# Editing a nanobody against a TY-Chap C-terminal domain-containing protein

The target is a TY-Chap C-terminal domain-containing protein from Williamsia.

Target sequence: MASRRTGTPRTGTRGISDELEQLLTLSRAQIDRALTDDGARDGLIELSLDEDLELREAAAAALDRGDDEHARAYEQEASAWRHTARLLRGETGSDRSARSRTA

Starting nanobody, numbered sequentially along the chain: QVQLVESGGGLVQAGASLRLSCAASGSFGPHLIKAMGWYRQAPGKQRELVAAIERALGDTNYADSVKGRFTISRDRAKNMVYLQMNSLKPEDTAVYYCNFEWKFRGLGYESWGQGTQVTVSS

Every structure and binding effect described here is predicted by computation, and none is measured in a laboratory.

## Trial 1

Q: The starting design, our first incumbent, has no reliable pose, so its CDR2 residue Leu57 has no known partners. What does Leu57→Ser do?

A: Predicted affinity rises, and the variant becomes the incumbent. Ser57 hydrogen-bonds to the target's Gln30. A small hydroxyl-bearing side chain probably suits this polar neighbor better than leucine, which cannot make such a bond.

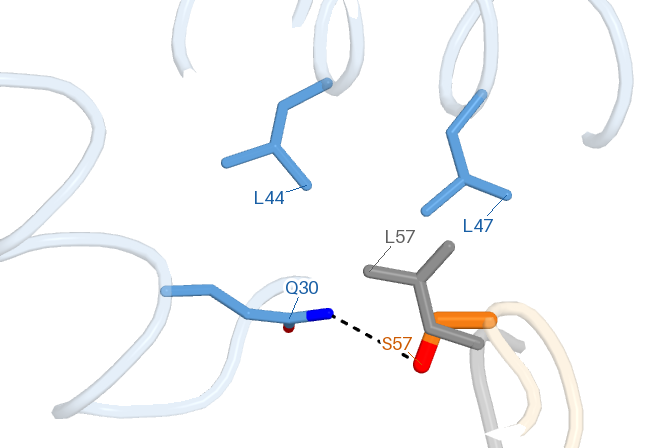
Leu57→Ser beside target Gln30, Leu44 and Leu47, with the old side chain gray, the new one orange and the target's residues blue. Only one of the repeated predictions is pictured each time, with dashes for its possible hydrogen bonds; the text follows the consensus of the predictions, so the two can differ.

## Trial 2

Q: Next door in CDR2, the binder's Ala56 rests against target Glu51 and Trp81. How does Ala56→Pro fare?

A: It ranks better and is kept. Pro56 retains both partners and reaches target Leu47. Elsewhere, binder Leu32 gains contact with target Glu77, while the binder's framework Arg76 loses its salt bridges to target Glu51 and Glu54. The proline ring probably fills this largely nonpolar spot more fully while stiffening the loop.

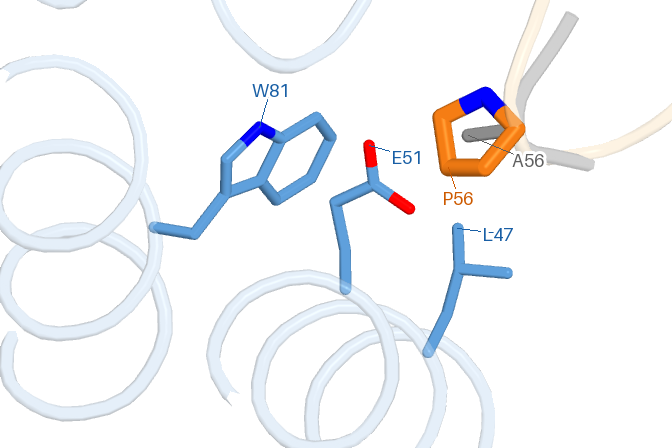
Ala56→Pro with target Leu47, Glu51 and Trp81.

## Trial 3

Q: In CDR1, the binder's Leu32 lies against target Tyr74 and Glu77. What follows from Leu32→Asn?

A: Computed binding goes down sharply, and the incumbent stays. The variant cannot be placed on the target with confidence. Asparagine is close to leucine in size but polar, which suggests that the surface around the target's tyrosine ring needs a hydrophobic partner.

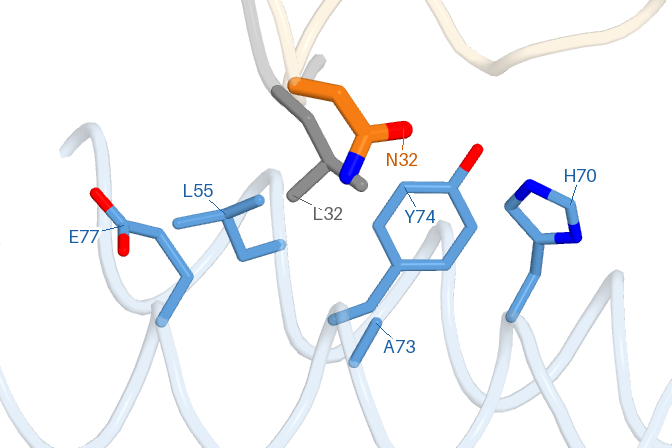
Leu32→Asn laid onto the earlier design's pose, with target Ala73, Tyr74 and Glu77 among the residues drawn.

## Trial 4

Q: The binder's Asp59, in CDR2, forms a salt bridge with target Arg33. What happens with Asp59→Lys?

A: The edit is predicted to be very harmful and is dropped. Lys59 finds no lasting partner. Besides removing the bridge, it brings a positive charge toward the target's arginine, and that repulsion may matter more than the lost bridge itself.

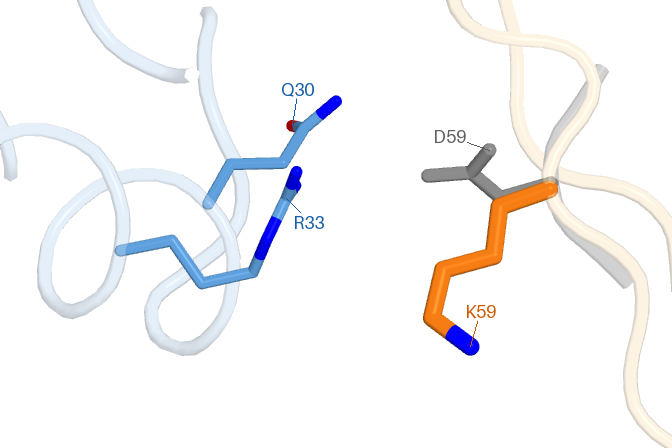
Asp59→Lys with target Gln30 and Arg33.

## Trial 5

Q: Binder Arg55, in CDR2, makes a salt bridge with target Glu51. Binder Lys103, in CDR3, hydrogen-bonds to the backbone of target Leu23 and Leu24, lies against Leu24 and Glu77, and forms a salt bridge with Glu77. What comes of Arg55→Lys with Lys103→Arg?

A: Predicted affinity falls steeply, so neither edit is kept. No dependable pose emerges. Both charges are preserved, but lysine and arginine differ in reach and hydrogen-bonding geometry. At least one site seems sensitive to that difference, though this trial cannot say which.

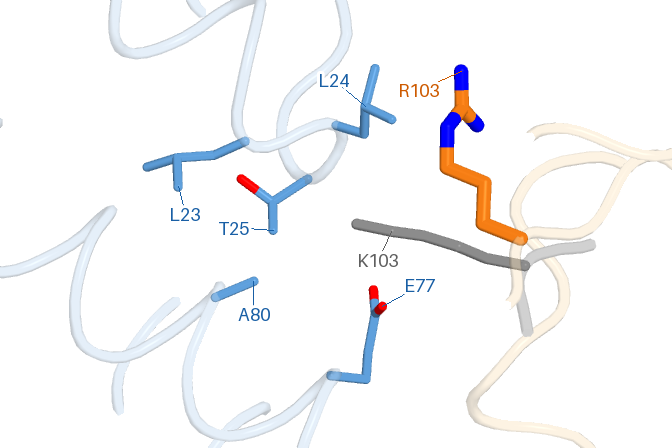
Lys103→Arg with target Leu23, Leu24, Thr25, Glu77 and Ala80.

## Trial 6

Q: Binder Pro56 touches target Leu47, Glu51 and Trp81, and binder Arg105, in CDR3, rests on target Ala73. How does Pro56→Ala with Arg105→Lys compare?

A: The pair ranks worse and is set aside. Ala56 gives up Leu47. Lys105 trades Ala73 for packing and a salt bridge with target Glu69, and binder Arg76 recovers its bridges to target Glu51 and Glu54. Extra salt bridges thus need not improve a design. Trial 2 makes the loss of proline a plausible cause, although Lys105 may contribute.

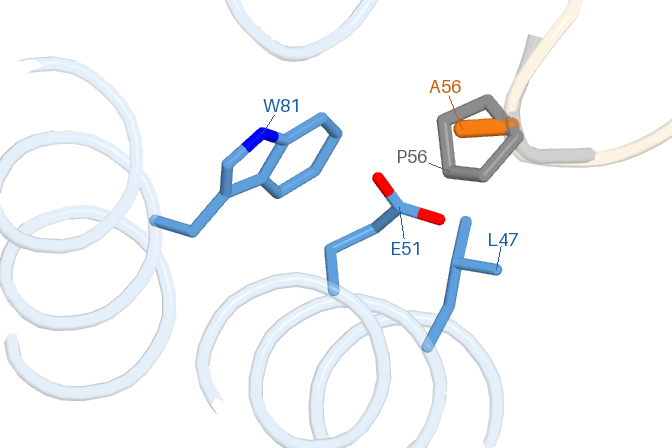
Pro56→Ala with target Leu47, Glu51 and Trp81.

## Trial 7

Q: Binder His31, in CDR1, sits against target Leu55 and Tyr74, while binder Arg105 still rests on target Ala73. What do His31→Gln and Arg105→Leu do together?

A: Computed binding goes up, and both edits join the incumbent. Gln31 contacts target Ala58 and Tyr74, and Leu105 covers target Arg72 as well as Ala73. Leucine may suit the alanine and the carbon stem of Arg72 while removing a like charge from its vicinity, but either edit could account for the gain.

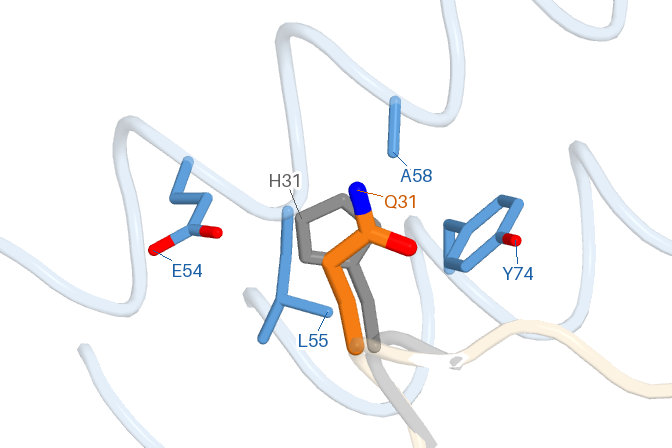
His31→Gln with target Glu54, Leu55, Ala58 and Tyr74.

## Trial 8

Q: The binder's Glu54, in CDR2, only grazes target Ser27 and Gln30. What is the effect of Glu54→Asp?

A: The edit is predicted to be helpful and is carried forward. Asp54 itself just brushes Gln30. Over in CDR1, the backbone of binder Gly29 gains a hydrogen bond to target Tyr74, and binder Gln31 leaves that tyrosine. The shorter side chain may let the loops settle differently, but its own contacts do not explain the result.

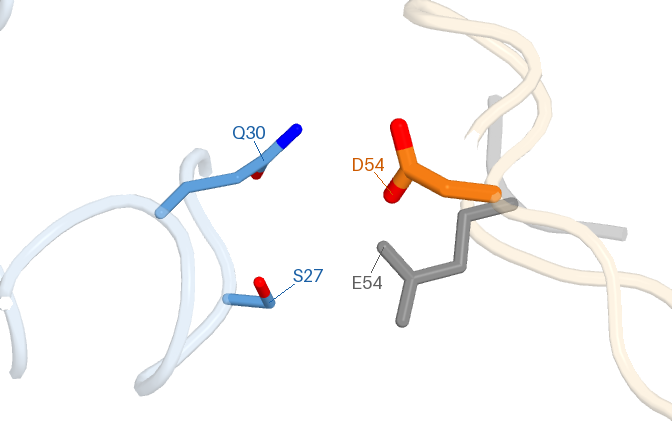
Binder Glu54→Asp with target Ser27 and Gln30.

## Trial 9

Q: The binder's Leu107, in CDR3, has no persistent contact with the target. What does Leu107→Val do?

A: Predicted affinity is about unchanged, and the incumbent stands. Val107 is no more engaged than leucine, so trimming this hydrophobic side chain apparently costs and gains little.

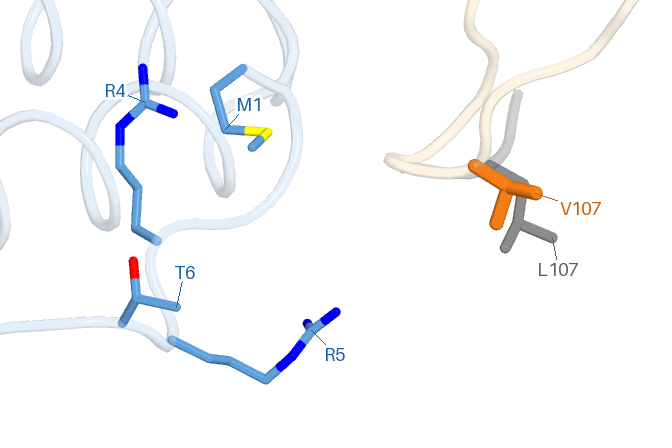
Leu107→Val with target Met1, Arg4, Arg5 and Thr6.

## Trial 10

Q: The binder's Pro30, in CDR1, holds no steady partner on the target. How does Pro30→Tyr fare?

A: It is predicted to be harmless but no improvement, and is not adopted here. Tyr30 also stays clear of the target. The loop seems to need no proline at this position, and the aromatic ring finds nothing to rest on.

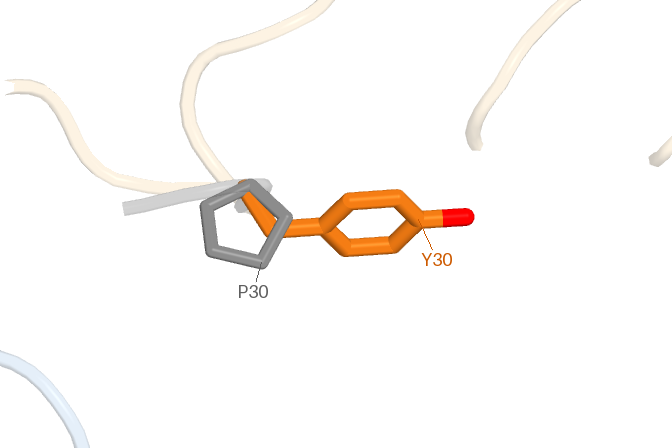
Pro30→Tyr, with no target residue close enough to be drawn.

## Trial 11

Q: Binder Arg55 pairs with target Glu51 through a salt bridge. What happens with Arg55→Tyr?

A: The variant ranks far worse and is discarded. Tyr55 makes no stable contact. Binder Pro56 also loses target Leu47, and binder Gly29 loses its bond to target Tyr74, although binder Gln31 returns to that ring. A neutral aromatic side chain cannot supply the charge pair, which probably helps hold CDR2 in place.

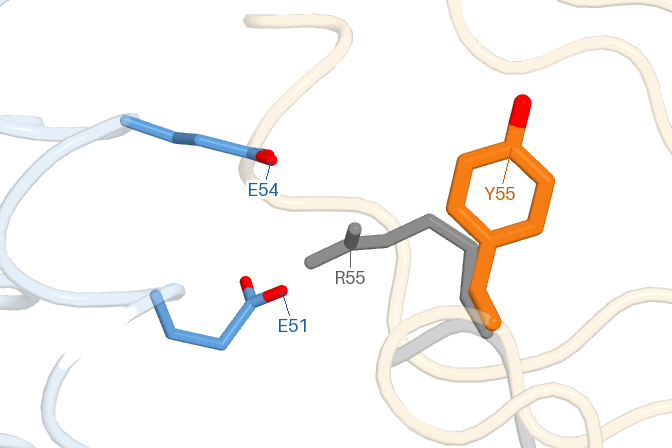
Arg55→Tyr with target Glu51 and Glu54.

## Trial 12

Q: Binder Phe28, in CDR1, lightly brushes target His70 and Tyr74, while binder Pro30 and Leu107 have no regular partners. What comes of combining Phe28→Ile, Pro30→Tyr and Leu107→Val?

A: Predicted affinity rises, and all three edits enter the incumbent. Ile28 and Val107 make no lasting contact, and Tyr30 only skims target Tyr74. Hydrogen bonds from binder Gly29 to target Tyr74 and from binder Lys103 to the backbone of target Leu24 disappear, so these contacts do not explain the gain. Since the other two edits were neutral singly, Ile28 or the combination may be responsible, perhaps through loop shape.

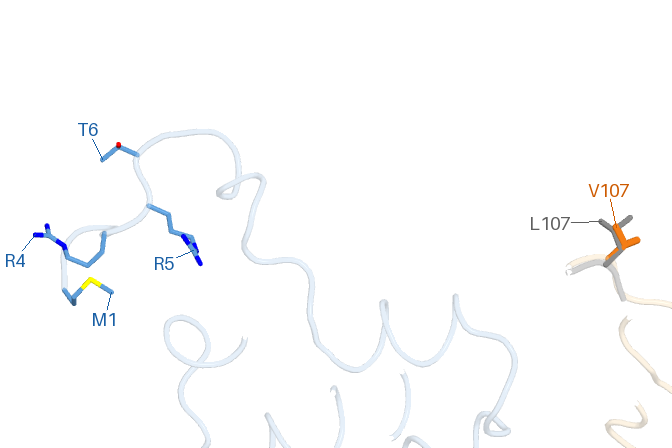
Leu107→Val with target Met1, Arg4, Arg5 and Thr6.

## Trial 13

Q: Binder Lys34, in CDR1, hydrogen-bonds to the backbone of target Leu24 and Thr25, and binder Asp59 pairs with target Arg33. Binder Lys103 bonds to the backbone of target Leu23, lies against Leu24 and Glu77, and makes a salt bridge with Glu77. What do Lys34→Arg, Asp59→Ser and Lys103→Arg do together?

A: The variant ranks about level with the incumbent, which stays. Arg34 keeps the Leu24 bond and adds a salt bridge to Glu77. Arg103 keeps its packing and bridge but loses Leu23, and Ser59 disengages. Binder Gln31 gains target Ala58, while binder Asp54 and Ser57 lose hydrogen bonds to target Gln30 and binder Pro56 loses target Leu47.

Gains and losses may cancel. Arginine at 103 is tolerated in this company, which casts suspicion on Arg55→Lys in trial 5.

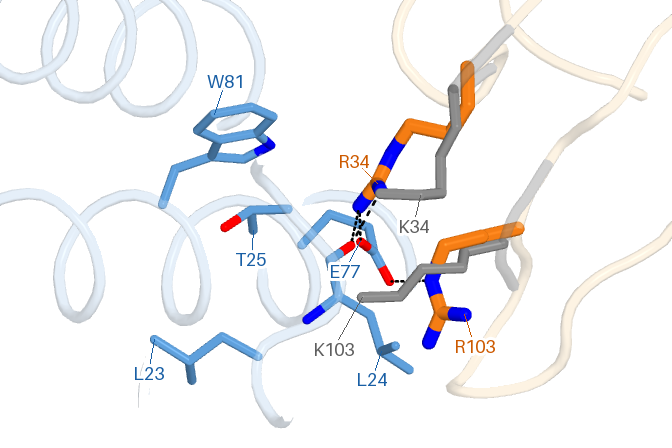
Lys103→Arg and Lys34→Arg with target Leu23, Leu24, Thr25, Glu77 and Trp81.

## Trial 14

Q: Binder Gly29, in CDR1, hardly reaches target His70 and Tyr74, and binder Phe104, in CDR3, lies across target Glu69, His70 and Ala73. How does Gly29→Phe with Phe104→Tyr fare?

A: Computed binding goes down, and both edits are dropped. Phe29 now rests on His70, while Tyr104 leaves it, keeping Glu69 and Ala73 and adding a hydrogen bond to Glu69. Binder Lys103 regains its bond to the backbone of target Leu24, but the backbone of binder Ser27 loses its bond to His70. Added bulk may disturb the fit around that histidine, though neither edit is tested alone.

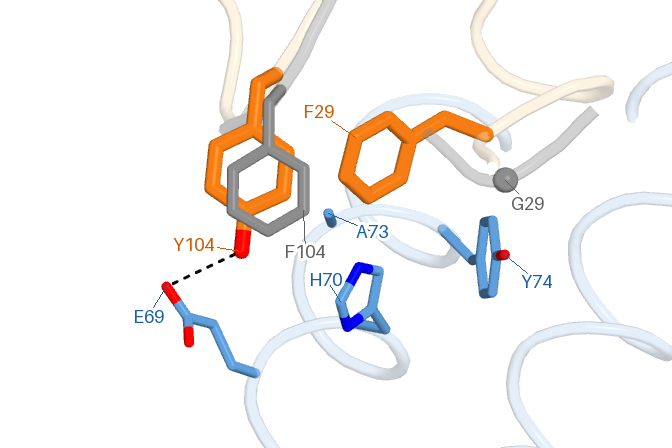
Phe104→Tyr and Gly29→Phe with target Glu69, His70, Ala73 and Tyr74.

## Trial 15

Q: Binder Asp54 hydrogen-bonds to target Gln30, and binder Phe104 covers target Glu69, His70 and Ala73. What follows from Asp54→Leu with Phe104→Asn?

A: The pair is predicted to be harmful and is not kept. Leu54 merely grazes target Ser27 and Gln30, and Asn104 only skims Ala73. Binder Ser57 gains contact with target Leu47, and binder Lys103 bonds again to the backbone of target Leu24. Leucine cannot replace the hydrogen bond, and asparagine lacks the ring's broad surface, so either loss could explain the decline.

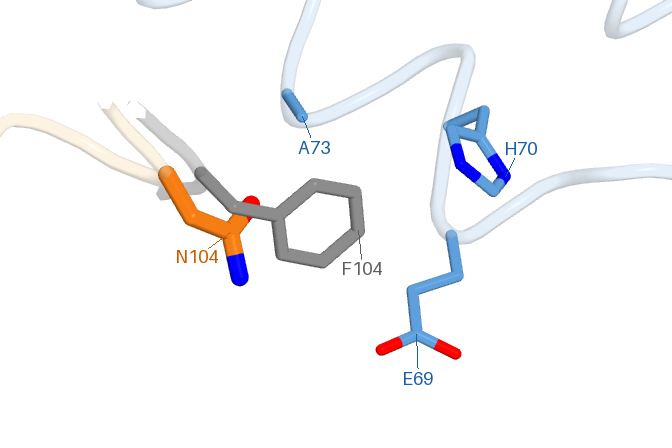
Phe104→Asn with target Glu69, His70 and Ala73.

## Trial 16

Q: Binder Pro56 nestles against target Leu47, Glu51 and Trp81. What does Pro56→Val do?

A: Predicted affinity falls, and proline stays. Val56 touches the same residues, yet binder Leu32 loses target Glu77 and binder Asp54 loses its bond to target Gln30. With alanine also ranking below proline, the likely lesson is that the ring's shape and backbone restraint matter beyond its hydrophobic contact.

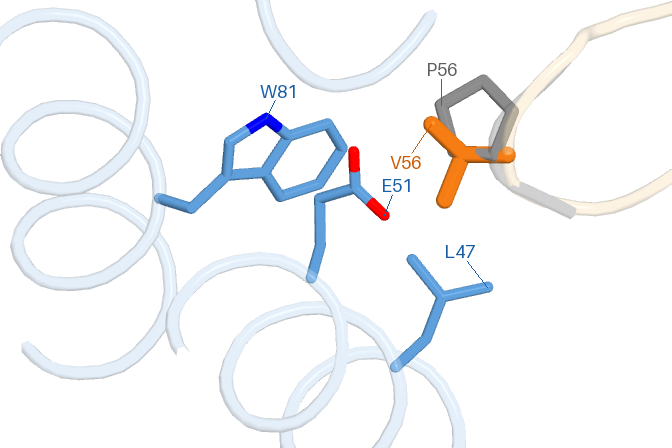
Pro56→Val with target Leu47, Glu51 and Trp81.

## Trial 17

Q: Binder Gln31 rests on target Leu55, binder Leu32 on target Ala73, Tyr74 and Glu77, and binder Pro56 on target Leu47, Glu51 and Trp81. What comes of Gln31→Glu, Leu32→His and Pro56→Ala?

A: The variant ranks far worse and is rejected. Its position on the target is too uncertain to assign contacts. Glu31 brings negative charge toward an acidic surface, His32 makes a hydrophobic position more polar, and Ala56 reverses an earlier gain. Any or all could contribute.

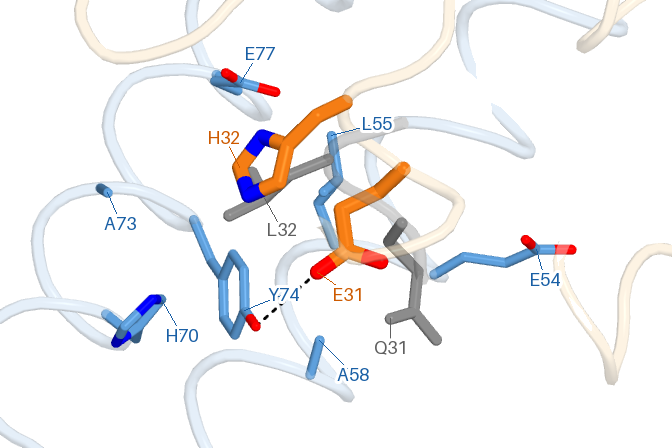
Gln31→Glu and Leu32→His with target Glu54, Leu55, Ala58, His70, Ala73, Tyr74 and Glu77.

## Trial 18

Q: Binder Arg55 still forms its salt bridge with target Glu51. How does Arg55→Trp compare?

A: Computed binding goes down a long way, and arginine remains. Trp55 has no steady partner. New contacts appear elsewhere, with hydrogen bonds from binder Tyr30 to target Glu54 and from binder Asp59 to target Gln30, and binder Gln31 against target Ala58, but they do not compensate. As with tyrosine, bulk seems no substitute for arginine's pairing with the glutamate.

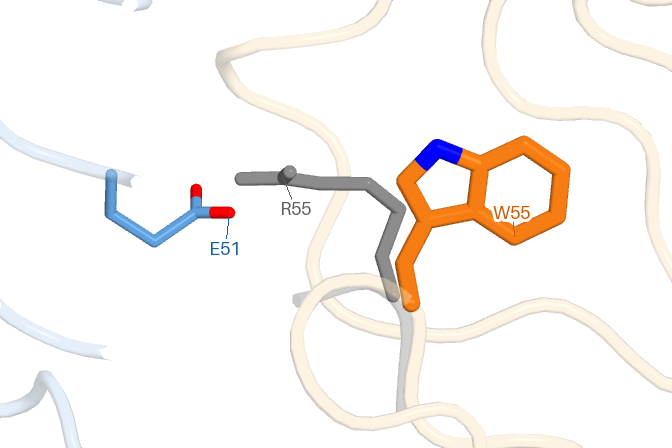
Arg55→Trp with target Glu51.

## Trial 19

Q: Binder Leu32 lies against target Ala73, Tyr74 and Glu77. Binder Lys103 bonds to the backbone of target Leu23, touches Leu24, and both contacts and forms a salt bridge with Glu77. What happens with Leu32→Glu and Lys103→Gly?

A: The pair is predicted to be severely harmful, and the incumbent holds. The nanobody shifts on the target, leaving Glu32 only brushing target His70 and Tyr74, and Gly103 scarcely reaching Glu77. The backbone of binder Leu105 gains a hydrogen bond to Glu77, but that residue loses target Arg72, binder Phe104 loses target Glu69, and binder Ser27 loses its bond to His70. Adding an acid near Glu77 while removing its positive partner probably destabilizes this region, though the two effects cannot be separated.

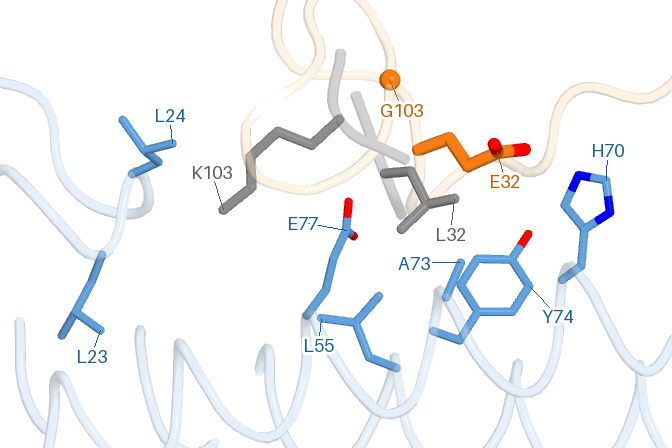
Leu32→Glu and Lys103→Gly with target Leu23, Leu24, Ala73, Tyr74 and Glu77 among the residues drawn.

## The final design

The best design is the incumbent from trial 12. It carries Phe28→Ile, Pro30→Tyr, His31→Gln, Glu54→Asp, Ala56→Pro, Leu57→Ser, Arg105→Leu and Leu107→Val. It ranks far better than the start, and its interface is predicted with confidence.

Final sequence: QVQLVESGGGLVQAGASLRLSCAASGSIGYQLIKAMGWYRQAPGKQRELVAAIDRPSGDTNYADSVKGRFTISRDRAKNMVYLQMNSLKPEDTAVYYCNFEWKFLGVGYESWGQGTQVTVSS

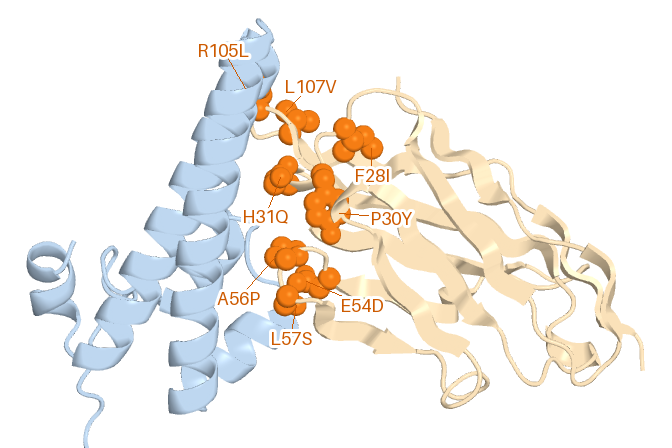
The whole final complex, with the target pale blue, the binder pale orange and the side chains that differ from the start as orange spheres.

## What this target wants from a binder

The predictions favor positive side chains facing the target's glutamates. Binder Arg55 pairs with target Glu51, and binder Lys103 pairs with target Glu77, although arginine at 103 is tolerated in one combination. Binder Lys34 bonds to the backbone of target Leu24 and Thr25, and framework Arg76 adds a bridge to target Glu54.

They also favor well-fitted nonpolar side chains against the target's helices: binder Leu32 on Ala73, Tyr74 and Glu77, and binder Pro56 on Leu47, Glu51 and Trp81. Binder Phe104 and Leu105 cover the target from Glu69 to Ala73, and binder Gln31 rests on target Leu55, but these three are only tested alongside other edits. Short polar residues suit the remaining CDR2 contacts, with binder Asp54 and Ser57 bonding to target Gln30 and binder Asp59 pairing with target Arg33.

On the binder, the predictions argue against polar residues at 32, aromatic rings at 55, alanine or valine at 56 and lysine at 59. Positions 30 and 107 appear tolerant. Throughout, preserving the central charge pairs and packing is predicted to matter more than collecting new contacts elsewhere.